Engineer: The target is a response regulatory domain-containing protein from an unclassified Nitrospirota bacterium, with this sequence: MKILIVEDDKDTLTLVHHFLQETDFKVVTCRRGDEALDMVIKEQPDLAIIDGLLPGIHGFELSKIIKEDKSLKKNPKVLIMSSVYKGLKYKSEAITKYKADDYIIKPINKSELLKKVNKLLK

The starting design is a 66-residue minibinder: NEDEEDENYVYMLFWPGGVPMENRFMFYQSAQIVARYLEREYGVPVRVERVTREEYRRIVREMMAQ

A model of the two together, with the target as the first chain:
Amino acid sequence: MKILIVEDDKDTLTLVHHFLQETDFKVVTCRRGDEALDMVIKEQPDLAIIDGLLPGIHGFELSKIIKEDKSLKKNPKVLIMSSVYKGLKYKSEAITKYKADDYIIKPINKSELLKKVNKLLK
Amino acid sequence: NEDEEDENYVYMLFWPGGVPMENRFMFYQSAQIVARYLEREYGVPVRVERVTREEYRRIVREMMAQ
Repeated sequence: MKILIVEDDKDTLTLVHHFLQETDFKVVTCRRGDEALDMVIKEQPDLAIIDGLLPGIHGFELSKIIKEDKSLKKNPKVLIMSSVYKGLKYKSEAITKYKADDYIIKPINKSELLKKVNKLLK
Repeated sequence: NEDEEDENYVYMLFWPGGVPMENRFMFYQSAQIVARYLEREYGVPVRVERVTREEYRRIVREMMAQ
């Protein structure tokens, strides 16, 4: 199982990568939404953990692009990370409009992250 | 990765009228996926063009100067 982390903030990227180190998952990373799509093609991850706001392509749009595209050999599961917390509307929008499989609110809690990751990759 | 070995080129996207976007892609497939998404969302054609990394830097520098 391979996980792609897409996050432009170095501290957040390092933190999420560190939380996943206790798992047997292979982890690859990038810091831009446009680079993330190249990485999906090259690395064929099973899960993409995507920050909602990224340079190049915003993570919400990237989620929709990945999930709707029919030319990809493998469409990964998508977990959106966001600092925006405004109740159920934002979670519902991530899932219904942007096709994300799940959503996690920053600051990232380790046990919540691992629970969601394991559920998506069961 | 093969595009770092073919390191001289990237794919760019252009709005109508030749207006560049800052996005760059190593794979043609990536650029096409995004271009077709943008065409559906905005209702305008989006052109994919392969450029040298030198041309990319020049184009982006010119965008930022305006």

Where do they meet?

Analyst: The structures here are computed, so every effect on binding is a prediction and not a measurement. A binder loop, Asn23 to Phe27, runs past the target's Gly56, Asp34 and Asp38, making hydrogen bonds that involve backbone atoms. The binder's first helix then lies across the target's hydrophobic Leu37, Ile41, Ile57, Ile65 and Leu72, with polar contacts to Glu61, Lys64 and Ser71 around them.

Engineer: What happens with F25H+E41W?

Analyst: It ranks far lower than the start, and no reliable pose emerges. In the starting design, the binder's Phe25 rests on the target's Asp34 and Ile57, while its Glu41 forms a salt bridge with the target's Lys64. Histidine is a more polar partner for isoleucine, and tryptophan cannot make that salt bridge. Either mutation could be responsible.

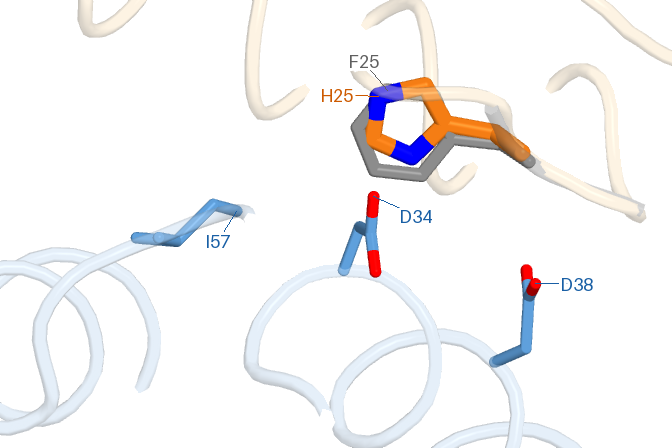
F25H is laid onto the earlier pose, with the old side chain gray, the new one orange and the target's Asp34, Asp38 and Ile57 blue. The close-ups each come from a single predicted structure, whose polar contacts are dashed; only those that persist from model to model count as bonds in the text.

Engineer: And S30A, also made from the start?

Analyst: Predicted affinity rises, and this becomes the baseline. The binder's Ser30 touches the target's Leu37 and hydrogen-bonds to Asp38. Alanine gives up that bond but stays against Leu37, and elsewhere the binder's Glu5 gains a salt bridge with the target's Lys42. A small nonpolar side chain that favors helices probably suits this spot more than a hydroxyl does.

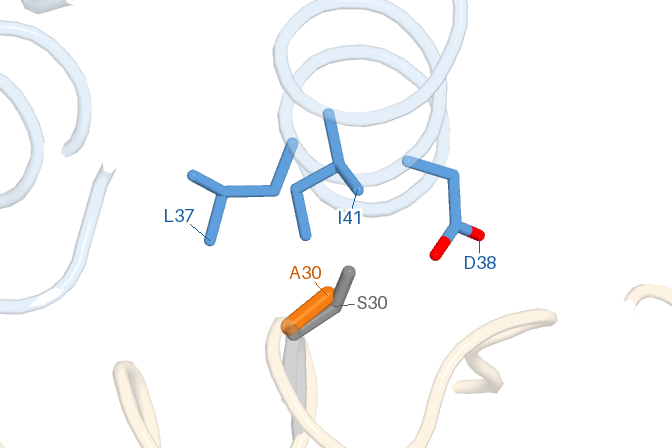
S30A is shown with the target's Leu37, Asp38 and Ile41.

Engineer: What does A30M do there?

Analyst: It is a much poorer predicted binder, so alanine stays. The model cannot place this variant with confidence. Ala30 already reaches the target's Leu37 with just a methyl group, which suggests that methionine's long side chain has nowhere to go.

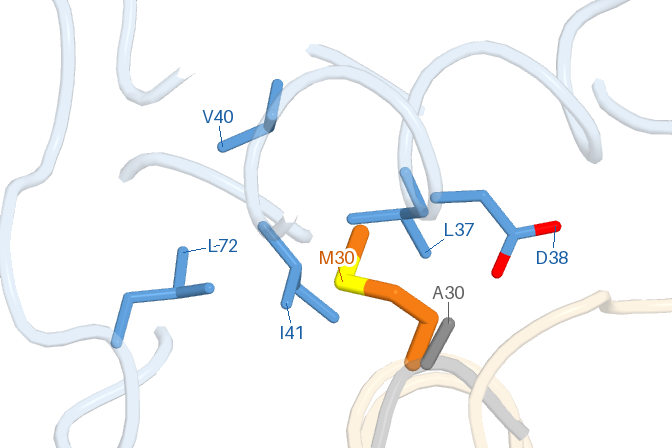
A30M is laid onto the earlier pose beside the target's Leu37, Asp38, Val40, Ile41 and Leu72.

Engineer: How about R24V+M26R+Q29R?

Analyst: The trio is predicted to impair binding severely and yields no dependable pose. In the baseline, the binder's Arg24 and Met26 hydrogen-bond through their backbones to the target's Asp34 and Asp38, and Arg24 also pairs with its Glu35. The binder's Gln29 leans on the target's Ile41 and bonds to the Ser71 backbone. Losing the salt bridge, reshaping the loop or putting a charge beside isoleucine might each contribute.

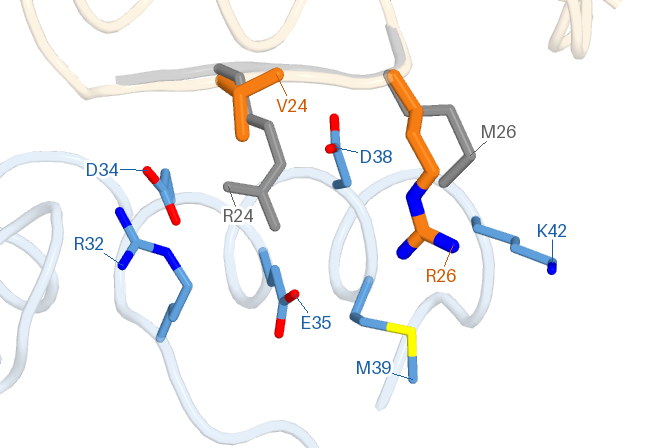
R24V and M26R are shown with the target's Arg32, Asp34, Glu35, Asp38, Met39 and Lys42.

Engineer: Where does R24F+A30V land?

Analyst: Far below the baseline, again without a trustworthy pose. Phenylalanine removes a positive charge near the target's Arg32, but also the salt bridge to its Glu35. Valine adds branched bulk against the target's Leu37, where crowding would fit the methionine result. The two effects cannot be separated.

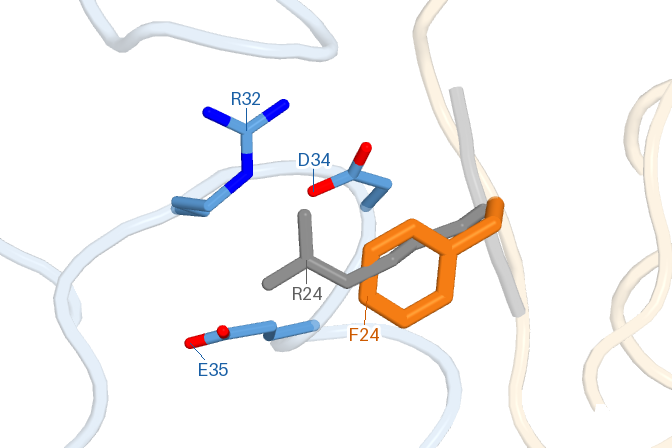
R24F is laid onto the earlier pose near the target's Arg32, Asp34 and Glu35.

Engineer: What about E5P+F27M+Y42H?

Analyst: This is a better predicted binder, and all three mutations carry forward. The binder's Met27 keeps the backbone bond to the target's Asp38 and the packing on Asp38 and Ile41, but no longer touches Lys42 as phenylalanine does. Pro5 drops the salt bridge to that same lysine, and binder position 42 has no lasting target contact with either side chain. The binder's Tyr37 gains packing against the target's Glu61. No single mutation can take the credit, but those Lys42 contacts appear dispensable.

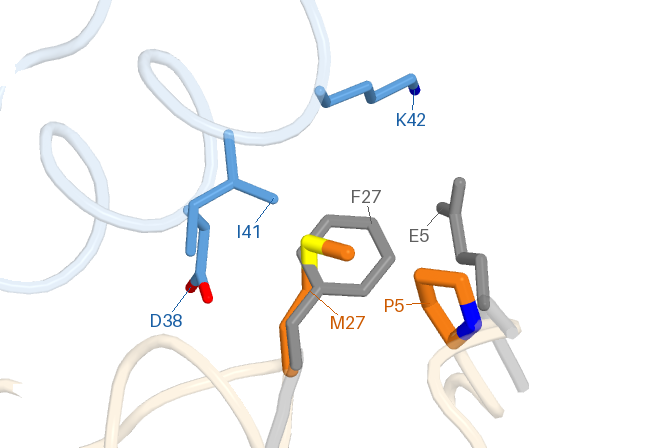
F27M and E5P are shown with the target's Asp38, Ile41 and Lys42.

Engineer: What comes of E22S?

Analyst: Predicted affinity falls sharply. The binder's Glu22 only grazes the target's Arg32 and Asp34, and serine makes no stable contact, but the neighbors shift too. The binder's Asn23 loses its bond to the target's Gly56 backbone, Arg24 loses its backbone bond to Asp34, and Phe25 leaves Asp34. Arg24 and Met26 make new contacts with that aspartate, apparently without compensating. Glu22 may help position the loop.

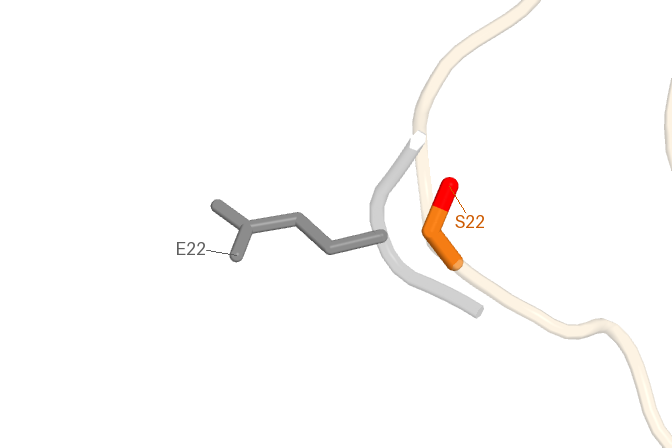
E22S is shown with no target residue close enough to draw.

Engineer: And the combination E22N+F25V+R36E?

Analyst: It also ranks much lower. The binder's Asn22 makes only glancing contacts, and Val25 touches the target's Asp34 but falls short of Ile57. Reversing the charge at binder position 36 removes a salt bridge with the target's Asp69 and a hydrogen bond to Ser71. The binder's Asn23 also lets go of the target's Gly56, as its Ile33 does of Leu72. With both loop and helix losing contacts, the cause may be shared.

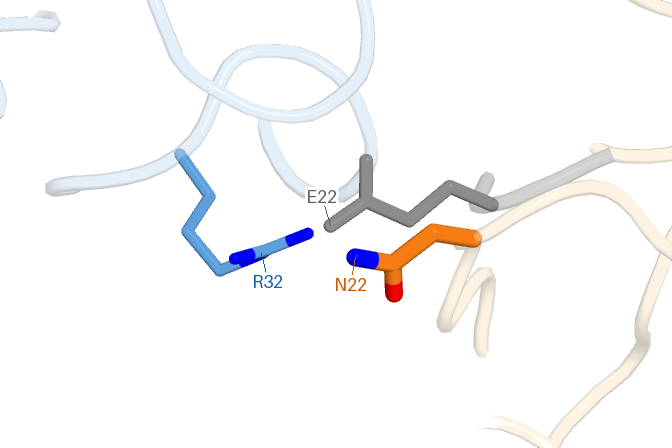
E22N is shown near the target's Arg32.

Engineer: How does M27L+V34L fare?

Analyst: The pair is predicted to improve binding and becomes the baseline. The binder's Leu27 retains methionine's contacts with the target's Asp38 and Ile41, and its Leu34 covers the target's Ile57 as valine does. What is new is that the binder's Phe25 also reaches the target's Leu37 and Asp38. The hydrophobic side chains may fit together more snugly, and leucine favors a helix more than valine, though neither mutation is isolated.

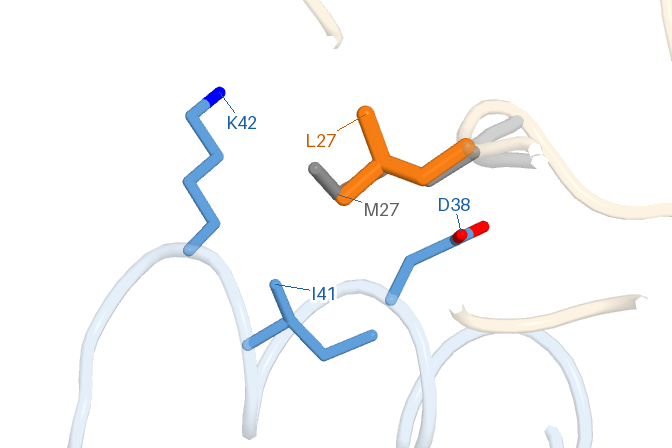
M27L is shown with the target's Asp38, Ile41 and Lys42.

Engineer: What does E22S do on this baseline?

Analyst: It is again a far poorer predicted binder. The binder's Glu22 brushes the target's Arg32, Asp34 and Gly56, whereas serine brushes only Asp34. This time the neighboring bonds survive, so the contacts do not explain so large a drop. Attraction between glutamate and the target's Arg32 is one possibility.

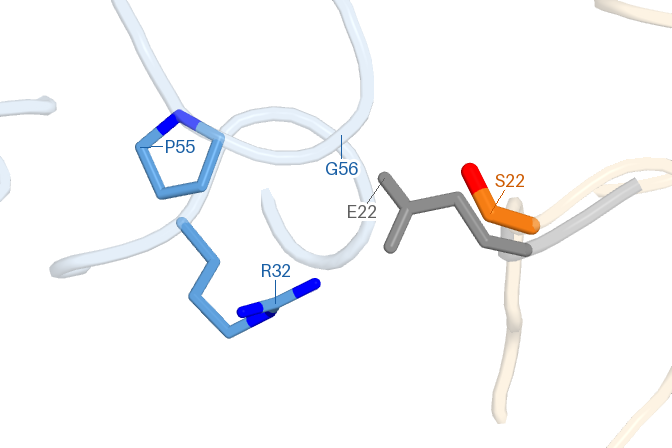
E22S is shown with the target's Arg32, Pro55 and Gly56.

Engineer: Does D3N+N23Q change anything?

Analyst: Predicted affinity is about level, and the baseline stands. Binder position 3 has no regular contact with the target either way. The longer Gln23 preserves the bond to the target's Gly56 backbone and adds packing on Asp34 and Gly56, while the binder's Glu22 comes near the like-charged Asp34. A gain and a penalty may be cancelling.

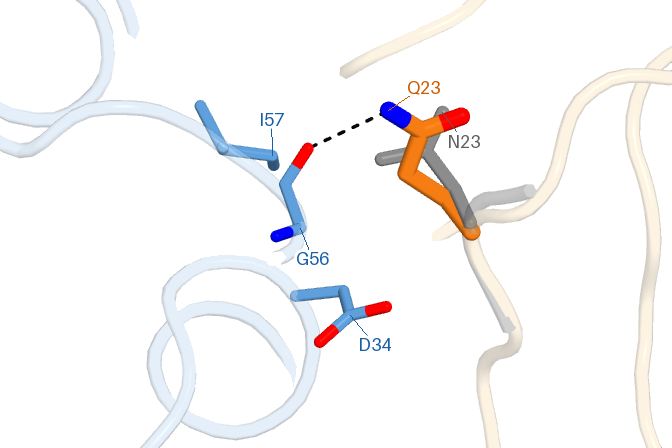
N23Q is shown with the target's Asp34, Gly56 and Ile57.

Engineer: What is the result for L27D?

Analyst: It ranks far lower, with no credible pose. The binder's Leu27 lies against the target's Asp38 and Ile41. Aspartate would put a negative charge next to another and take a hydrophobic partner away from the isoleucine, which likely accounts for the loss.

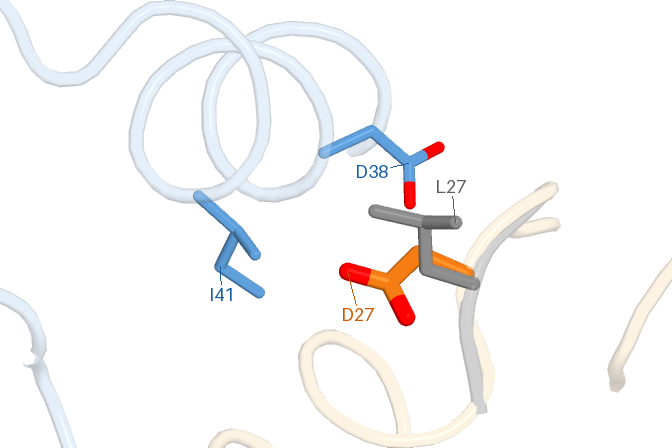
L27D is laid onto the earlier pose beside the target's Asp38 and Ile41.

Engineer: And E22S+N23Q+L27M together?

Analyst: Predicted affinity falls steeply. The binder's Gln23 again adds packing on the target's Asp34 and Gly56, and Met27 matches leucine's contacts. Ser22 keeps only a faint touch on the target's Asp34. Since E22S alone causes a large drop, it is the likeliest cause, and the other mutations do not rescue it.

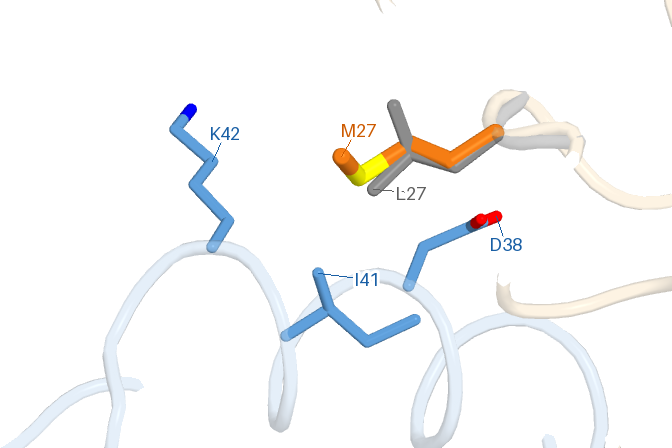
L27M is shown with the target's Asp38, Ile41 and Lys42.

Engineer: How does L27Y compare?

Analyst: It is a poorer predicted binder, though less drastically so than the aspartate variant. Tyrosine keeps leucine's contacts and extends to the target's Lys42. Meanwhile the binder's Arg24 loses its backbone bond to the target's Asp34, and its Phe25 comes off Ile57. The larger ring seems to gain a peripheral contact by displacing the loop.

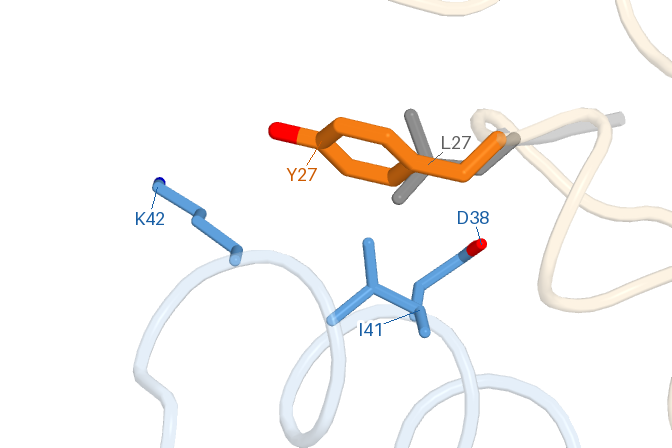
L27Y is shown with the target's Asp38, Ile41 and Lys42.

Engineer: What about N23Q+L27M+R57E?

Analyst: This one ranks lower than the baseline. The binder's Gln23 and Met27 make the same contacts as before, and position 57, on the binder's second helix, has no persistent target contact. The binder's Glu41 now lies near the target's Glu61, a possible repulsion, but the loss cannot be assigned to one mutation.

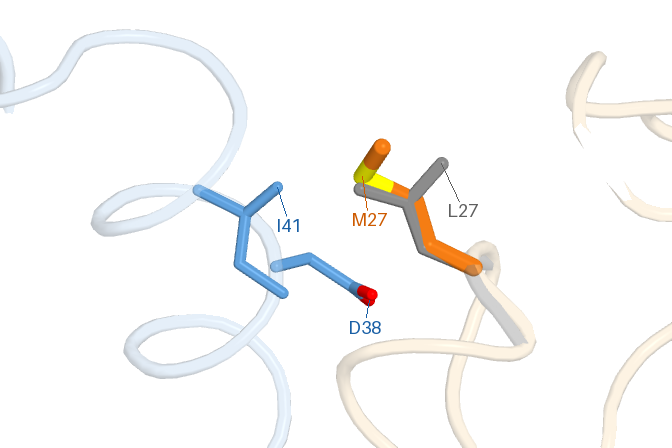
L27M is shown beside the target's Asp38 and Ile41.

Engineer: What does D3N do alone?

Analyst: Predicted binding is essentially unchanged, so it is not carried forward. Neither aspartate nor asparagine at this position in the binder's opening loop holds on to the target. That also suggests N23Q is roughly neutral in the earlier pair.

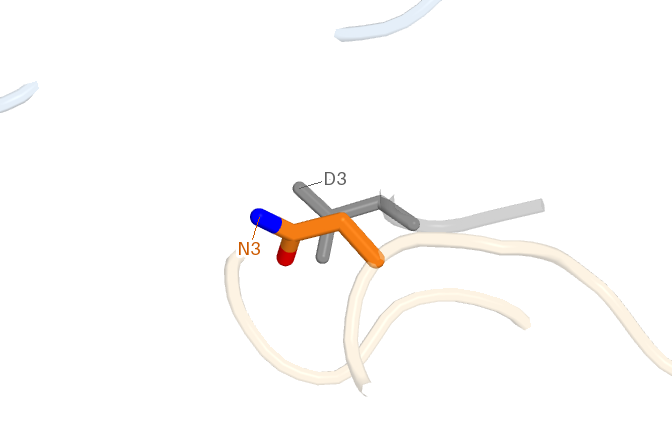
D3N is shown with no target residue near enough to draw.

Engineer: And R57E by itself?

Analyst: It is predicted to impair binding, so it could account for the loss with N23Q+L27M+R57E. Contacts offer no explanation, since neither side chain engages the target steadily. The charge reversal might disturb the binder's own fold or weaken its approach to an acidic site.

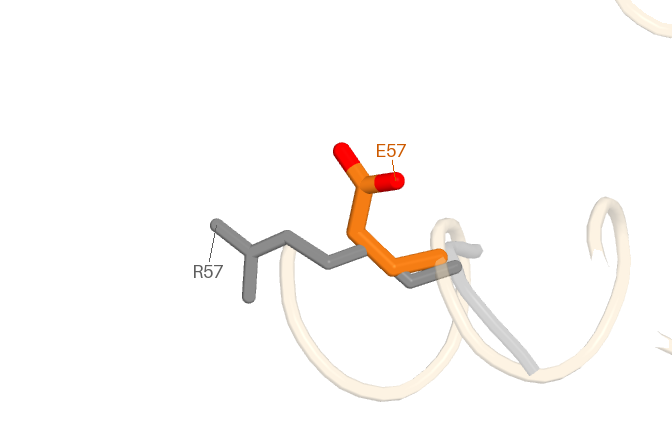
R57E is shown with no target residue in drawing range.

Engineer: Which design comes out best overall?

Analyst: The baseline reached with M27L+V34L. It carries E5P+F27L+S30A+V34L+Y42H relative to the start, ranks far higher and has a confidently modeled interface. Its sequence is: NEDEPDENYVYMLFWPGGVPMENRFMLYQAAQILARYLEREHGVPVRVERVTREEYRRIVREMMAQ

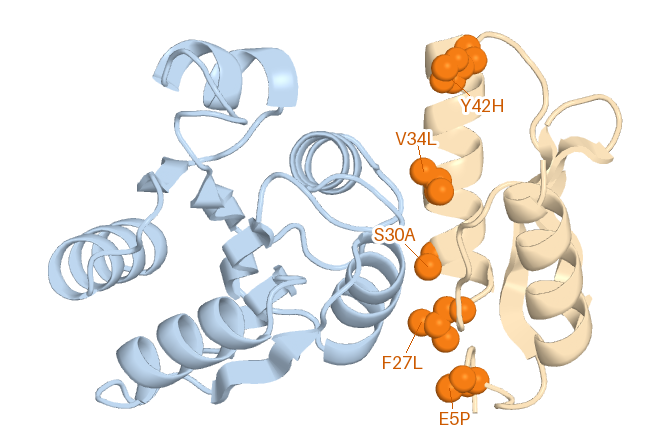
The whole final complex is shown with the target pale blue, the binder pale orange and the side chains that differ from the start as orange spheres.

Engineer: So what does this target want from a binder?

Analyst: The predictions favor a loop that bonds to the target's Gly56 through Asn23, and to its Asp34 and Asp38 through the backbones of binder residues 24, 26 and 27. Beside it they favor closely fitted hydrophobic side chains: the binder's Phe25 and Leu34 on the target's Ile57, Leu27 on Ile41, a small Ala30 on Leu37, and Ile33 across Leu37, Ile41 and Leu72.

Along the helix, the best design pairs its Arg36 with the target's Asp69 and Ser71, its Tyr37 with Glu61, and its Glu41 with Lys64, though no step tests these individually. The predictions also favor keeping the binder's Glu22 and Arg57, despite little or no direct contact. They disfavor bulk at binder position 30, a negative charge or tyrosine at 27, and reaching for the target's Lys42 at the expense of the loop's fit.